Client: Which surface does the binder cover? The target is a two-component system response regulator from an Acidobacteriota bacterium, possibly just one domain.

The target's sequence: MGVGKSPTARVIVADDEPLIRWSISEALAREGYHVEEAHNGARMLEHLEKESEHDGLVLLDLKLPDCSDLSLLKMVRKRAPQWGVVLMTAHGTPELAEEALALGALQVLNKPFDIHDIVRIVEDSLGRSST

The starting binder, an 81-residue minibinder: MKYRTSLFFYNKEGELLFFKNYPELFSSREEAIAEVHRQGQRFFDRMSDVRLVGSEGNAPDIYRRTFKGKERYVVLEVRAQ

Folding the sequences together gives this model.
Amino acid sequence: MGVGKSPTARVIVADDEPLIRWSISEALAREGYHVEEAHNGARMLEHLEKESEHDGLVLLDLKLPDCSDLSLLKMVRKRAPQWGVVLMTAHGTPELAEEALALGALQVLNKPFDIHDIVRIVEDSLGRSST
Amino acid sequence: MKYRTSLFFYNKEGELLFFKNYPELFSSREEAIAEVHRQGQRFFDRMSDVRLVGSEGNAPDIYRRTFKGKERYVVLEVRAQ
Repeated sequence: MGVGKSPTARVIVADDEPLIRWSISEALAREGYHVEEAHNGARMLEHLEKESEHDGLVLLDLKLPDCSDLSLLKMVRKRAPQWGVVLMTAHGTPELAEEALALGALQVLNKPFDIHDIVRIVEDSLGRSST
Repeated sequence: MKYRTSLFFYNKEGELLFFKNYPELFSSREEAIAEVHRQGQRFFDRMSDVRLVGSEGNAPDIYRRTFKGKERYVVLEVRAQ
């Protein structure tokens, strides 16, 4: 019947850099994840609402055209508490990371990063093995 | 004698945005070079007006080529491990 495991969770990538969004989405899609892209916070929240019945993960850039603080993290945690959030930032400090974790982020990832590390982080965050 | 392929992506101001270190290693420098160009081509298709603008680090243990588009550039790298 089933030959292997497939991810059932969703991933939303919210980052305004098109090459980053495409690179993350392509890498995750090759591993079988369903990925939605958002170039700003408003689009990310639209995806989140549409996908709210699934378990999922948001890869959330801190600096977006419509938001550059932790407000979106708070909104994701309030609206979809079963979804994880990994915050991505070029301007991370220990104080920012501590605040983000206290608000419920799973981790804070500093830019620049290796796209291949993102796949491992997503797998670890969703508790899945890829085969 | 093994070679790794990597891509490094920069904005036009020269800041590194992100990178890809591919885990597969190659026994042949020529195969790694062909592969890094295939890896880069996928991004070139998503960049405007890509042109080769630099060739650096061409010693036997390293290969680099810089391609520049309108808003971004990418460095293709093969490095001996």

Consultant: It covers a helical face bearing the target's Leu19, Ile20, Trp22 and Ser23, with Glu17 nearby, and the adjoining stretch from Pro112 to His116. All structures and outcomes here are computed and would need experiments to confirm them.

Client: The first round is Phe18→His/Phe19→Leu, on the binder's second strand. Phe18 touches the target's Leu19, Ile20 and Ile115. Phe19 lies along its Pro112, Phe113 and Asp114, with backbone hydrogen bonds to Phe113 and Ile115. Does this pair hurt binding?

Consultant: Yes, predicted binding suffers badly. His18 hydrogen-bonds to the target's Ser23, while the new leucine keeps the backbone bonds but leaves Pro112. A polar ring among greasy side chains may be costly, though the two effects cannot be separated.

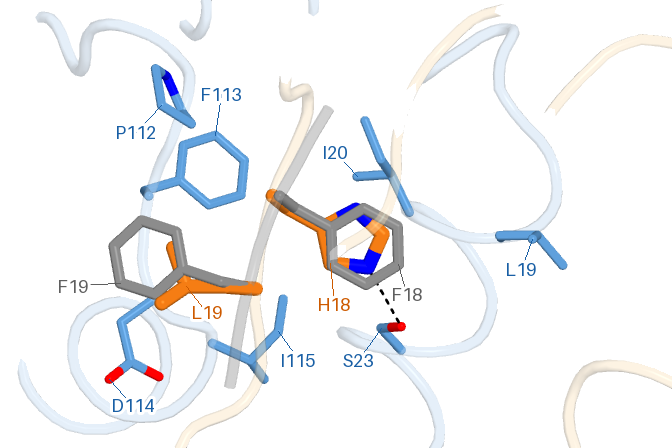
Phe18→His/Phe19→Leu near target Leu19, Ile20, Ser23 and Pro112 to Ile115, with old side chains gray, new ones orange and target residues blue. These views use one predicted model apiece and draw its polar contacts as dashes; some don't hold up in repeat predictions, and the text doesn't count them.

Client: On the same strand, Lys20 rests against the target's Ile115 and His116. Is Lys20→Gln deleterious?

Consultant: No, it is predicted to be neutral. Glutamine keeps Ile115 and lets go of His116, suggesting that lysine's charge contributes little. The starting design remains the running best.

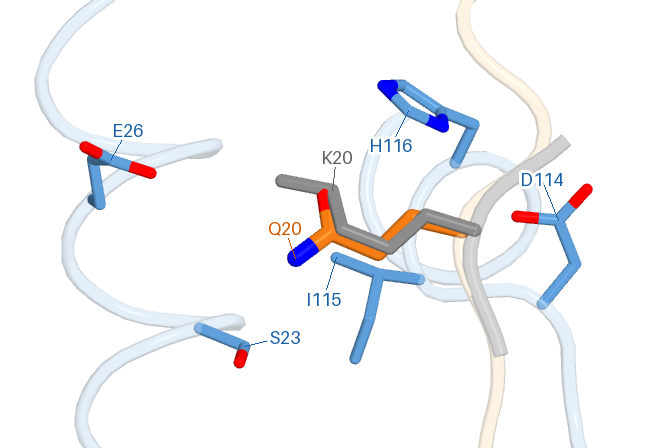
Lys20→Gln with target Asp114, Ile115 and His116.

Client: Would you expect Phe19→Trp, at the residue lining the target's Pro112 to Asp114, to destabilise the complex?

Consultant: No, stability likely stays the same, so it is not adopted. Tryptophan keeps the same neighbours and backbone bonds, and the larger ring apparently finds nothing more to grip.

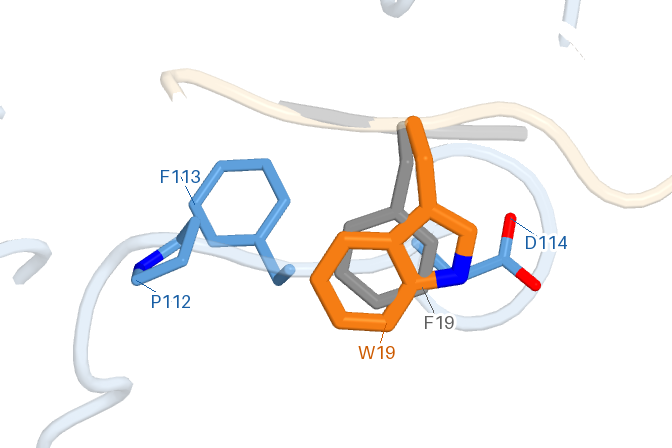
Phe19→Trp beside target Pro112, Phe113 and Asp114.

Client: Met47, in the binder's helix, touches the target's Leu19. Is Met47→Arg an upgrade over the running best?

Consultant: No, it is a large predicted downgrade. Arginine finds no stable partner, and the binder's neighbouring Arg46 loses the target's Trp22. A charged group is probably a poor substitute for methionine as cover for a leucine.

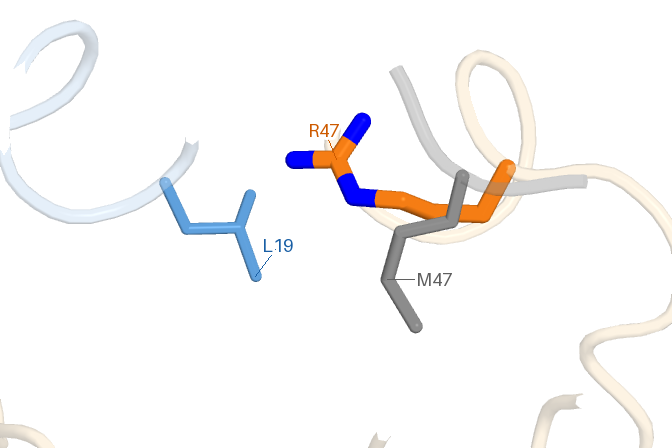
Met47→Arg near target Leu19.

Client: Arg72, on the binder's fifth strand, forms a salt bridge with the target's Glu17 and touches its Leu19. What would you expect Arg72→Tyr to do to binding strength?

Consultant: Probably strengthen it, and this becomes the running best. Tyrosine hydrogen-bonds to Glu17 and lies against both Glu17 and Leu19, while the binder's Phe18 gains the target's Phe113. A ring with a polar tip plausibly suits this boundary between an acid and a hydrophobic patch.

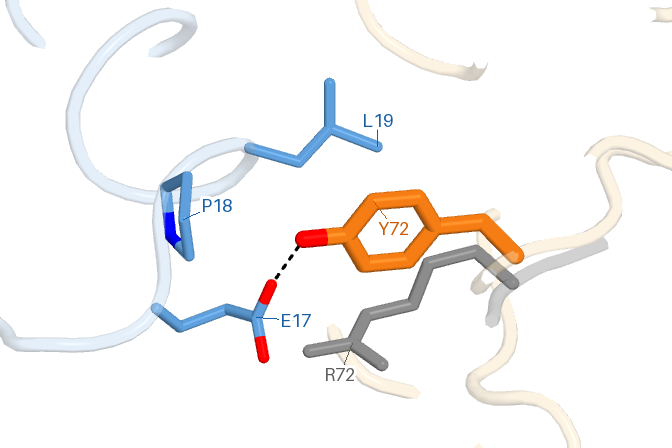
Arg72→Tyr with target Glu17, Pro18 and Leu19.

Client: I need a binder at least as good as that one. Its Phe18 touches the target's Leu19, Ile20, Ser23, Phe113 and Ile115, and its loop residue Tyr22 touches the target's His116. Does Phe18→Ile/Tyr22→Leu clear the bar?

Consultant: No, it is predicted to fall short. Ile18 misses the target's Leu19, and Leu22 has no lasting contact, although the binder's Pro23 now meets His116. Losing either aromatic ring could be responsible.

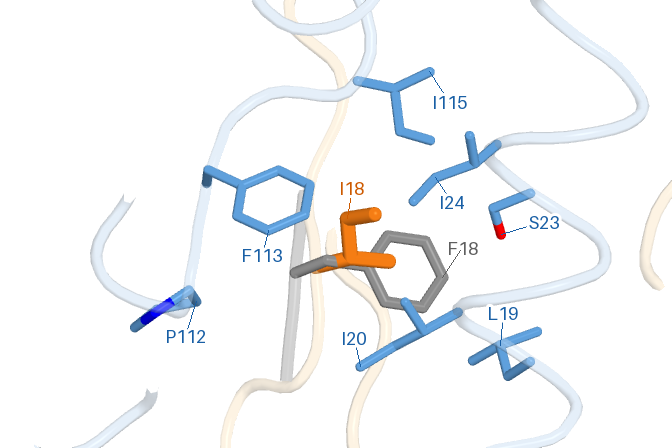
Phe18→Ile among target Leu19, Ile20, Ser23, Phe113 and Ile115.

Client: In the running best, Phe19 touches the target's Phe113 and Asp114 and retains its backbone bonds. Does Phe19→Tyr hurt binding?

Consultant: No, predicted binding is essentially unchanged, and phenylalanine stays. Tyrosine keeps those interactions and reaches Pro112. Together with the tryptophan result, this suggests that the backbone pairing matters more than which aromatic ring sits here.

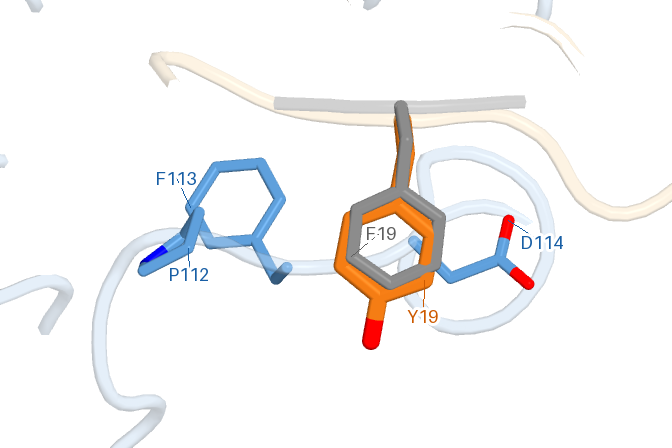
Phe19→Tyr beside target Pro112, Phe113 and Asp114.

Client: Back to Lys20, against the target's Ile115 and His116. Is Lys20→Arg deleterious?

Consultant: No, it comes out neutral in the prediction and is not kept. Arginine gains a salt bridge to the target's Glu26 and a hydrogen bond to its Ser23. However, it leaves His116, as does a backbone bond from the binder's Asn21. The gains and losses may cancel.

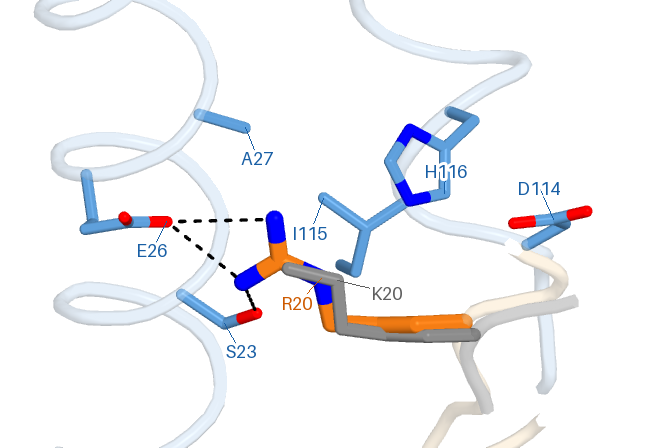
Lys20→Arg with target Ser23, Glu26, Ile115 and His116.

Client: Phe18 spans the target's helix, from Leu19 to Ser23, and its Phe113 and Ile115. Would you expect Phe18→Val alone to destabilise the complex?

Consultant: Yes, the complex is likely destabilised. Valine keeps only Phe113 and Ile115, and the binder's Phe43 loses the target's Trp22. Valine seems too short to bridge both parts of the site, which fits the earlier setback involving isoleucine.

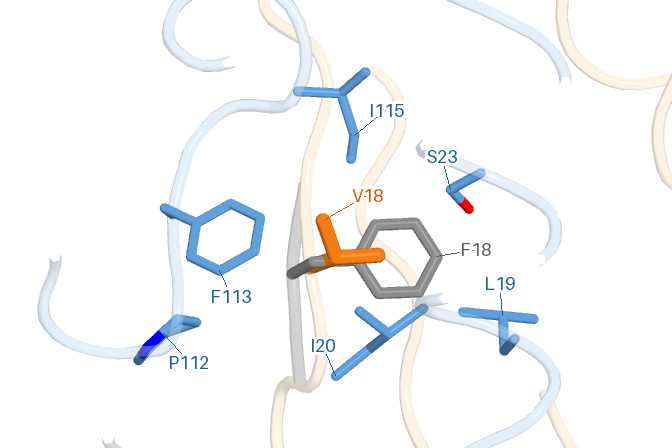
Phe18→Val among target Leu19, Ile20, Ser23, Phe113 and Ile115.

Client: That helix residue, Phe43, leans on the target's Trp22. Is Phe43→Leu an upgrade?

Consultant: No, the predictions make it a severe downgrade. Leucine touches the target's Leu19 instead. Elsewhere, the binder's Asn21 loses its backbone bond to Asp114, its Tyr22 leaves His116, and its Tyr72 loses the hydrogen bond to Glu17. Such scattered losses suggest that the ring helps seat the whole binder.

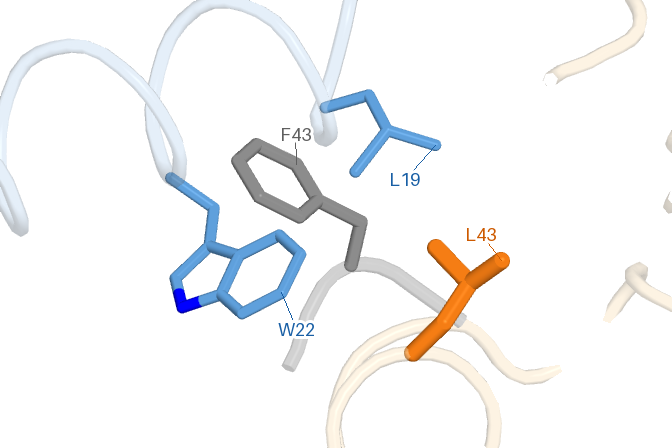
Phe43→Leu near target Leu19 and Trp22, with the old binder laid onto the new pose.

Client: In the binder's loop, Tyr22 rests on the target's His116, which Pro23 only grazes. What should Tyr22→His/Pro23→Thr do to binding strength?

Consultant: Probably weaken it. Histidine only brushes His116, and threonine makes no persistent contact. The cause could be reduced ring contact, a looser loop without proline, or both.

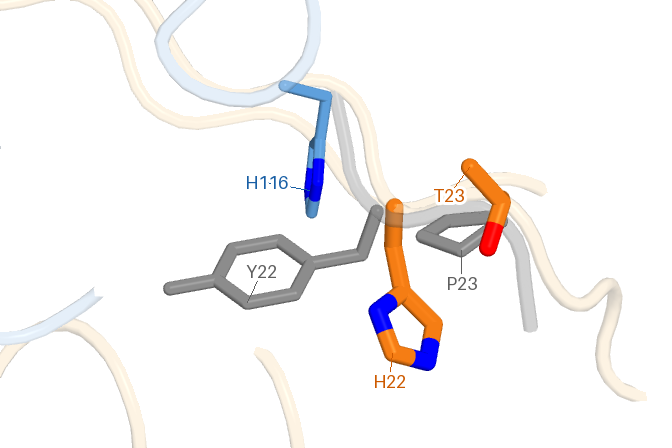
Tyr22→His/Pro23→Thr near target His116.

Client: Arg46, in the binder's helix, lies against the target's Trp22. Does Arg46→Asn at least match the running best?

Consultant: No, its computed binding falls short. Asparagine hardly reaches Trp22. Arginine's long chain and flat, charged end can lie along a tryptophan ring, so the lost reach is a likely cause.

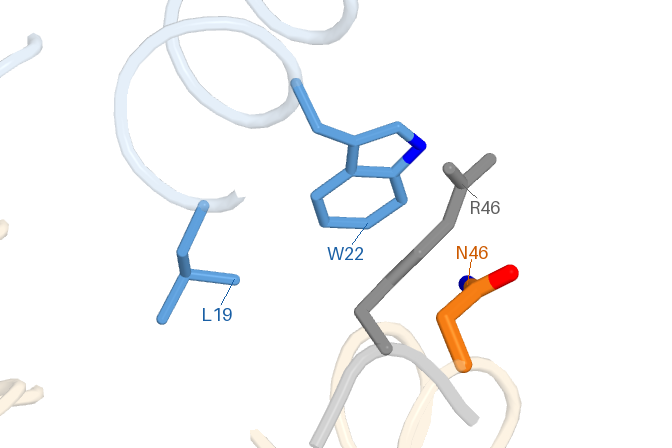
Arg46→Asn near target Leu19 and Trp22.

Client: The binder's Leu16, in a loop, touches the target's Pro112, and Lys20 still meets its Ile115 and His116. Does Leu16→Ile/Lys20→Leu hurt binding?

Consultant: No, it is predicted to help, and both replacements join Tyr72 in the running best. Each keeps its predecessor's partners, and the binder's Phe19 regains Pro112. Leucine may suit the target's Ile115 better than the polar residues tried there, but neither replacement appears alone, so neither can take the credit.

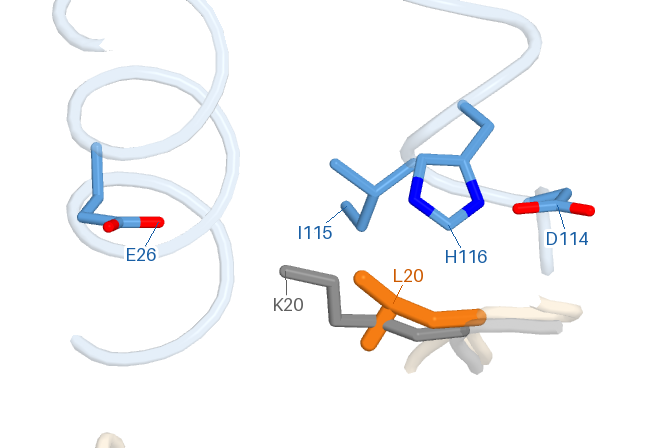
Lys20→Leu with target Glu26, Asp114, Ile115 and His116.

Client: Is Arg46→Pro, again at the helix position touching the target's Trp22, deleterious?

Consultant: Yes, the prediction is deleterious. Proline makes no sustained target contact, and new contacts from the binder's Phe67 to the target's Pro18, Leu19 and Trp22 do not compensate. Like asparagine, proline probably lacks the reach, and it may also distort the helix.

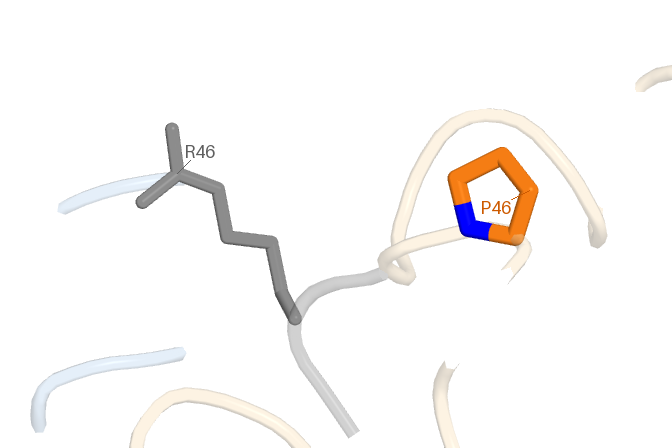
Arg46→Pro, with the old binder laid onto the new pose and no target residue close enough to draw.

Client: Phe19 lines the target's Pro112 to Asp114 and pairs with its backbone, while Leu20 touches its Ile115 and His116. Would you expect Phe19→Trp/Leu20→Pro to destabilise the complex?

Consultant: Yes, likely by a wide margin. The binder can no longer be placed reliably, so there are no new contacts to describe. Tryptophan was tolerated in the starting design, which makes proline the suspect. Its constrained backbone and missing amide hydrogen could disrupt the strand that pairs with the target.

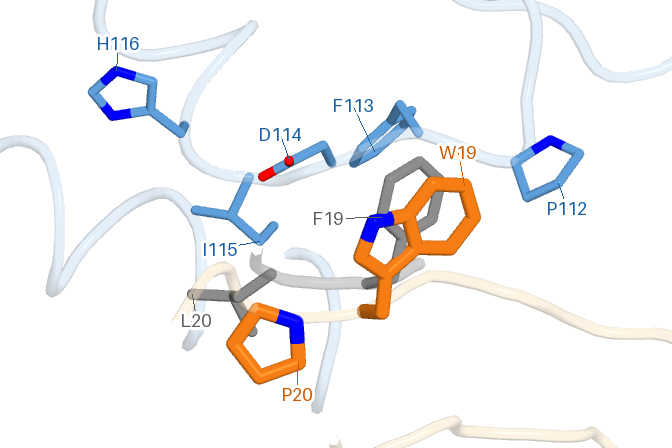
Phe19→Trp/Leu20→Pro with target Pro112 to His116.

Client: The binder's Pro23 makes only glancing contact with the target's His116. Is Pro23→Glu an upgrade?

Consultant: No, it is predicted to be a sideways move, so proline stays. Glutamate only skims the target's Arg120, forming no salt bridge. Proline seems dispensable here, which hints that Tyr22 mattered more in the earlier loop pair.

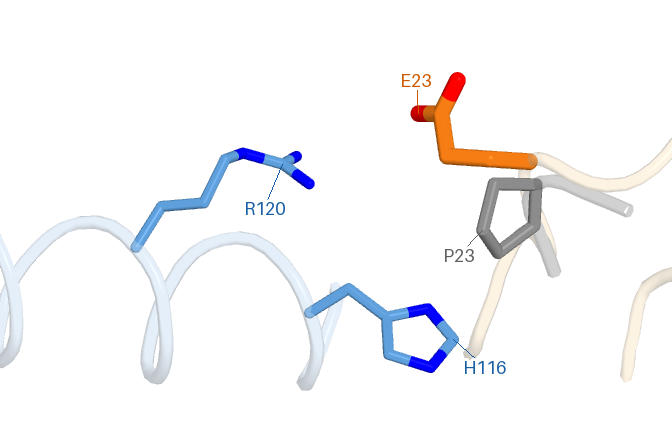
Pro23→Glu near target His116 and Arg120.

Client: Which design is best overall?

Consultant: The one carrying Leu16→Ile/Lys20→Leu/Arg72→Tyr. It is predicted to bind far better than the start, with a confidently modelled interface.

Its sequence: MKYRTSLFFYNKEGEILFFLNYPELFSSREEAIAEVHRQGQRFFDRMSDVRLVGSEGNAPDIYRRTFKGKEYYVVLEVRAQ

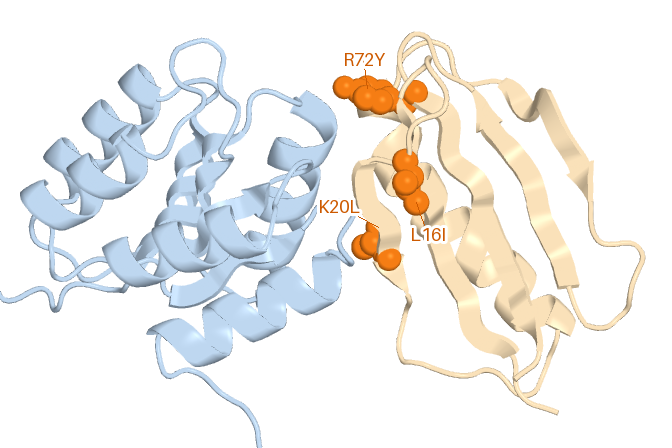
The final complex, with the target pale blue, the binder pale orange and side chains that differ from the start as orange spheres.

Client: What does this target want from a binder?

Consultant: The predictions favor an intact strand whose backbone, at binder positions 19 and 21, hydrogen-bonds to the target's Phe113 to His116. On that strand, Phe18 bridges the two hydrophobic patches, and position 19 accepts phenylalanine, tyrosine or tryptophan. Leu20 and Ile16 are favored as a pair.

On the helical face, they favor the binder's Phe43 and long Arg46 against the target's Trp22, methionine over arginine at binder position 47, and Tyr72 across the target's Glu17 and Leu19. The binder's Tyr22 seems worth keeping against His116, although it was never changed alone.

They argue against smaller side chains at binder positions 18, 43 and 46, and against proline in the pairing strand or at that helix contact. Salt bridges alone look like a poor guide, since gaining one brings no predicted benefit at position 20, while trading one for tyrosine helps at 72.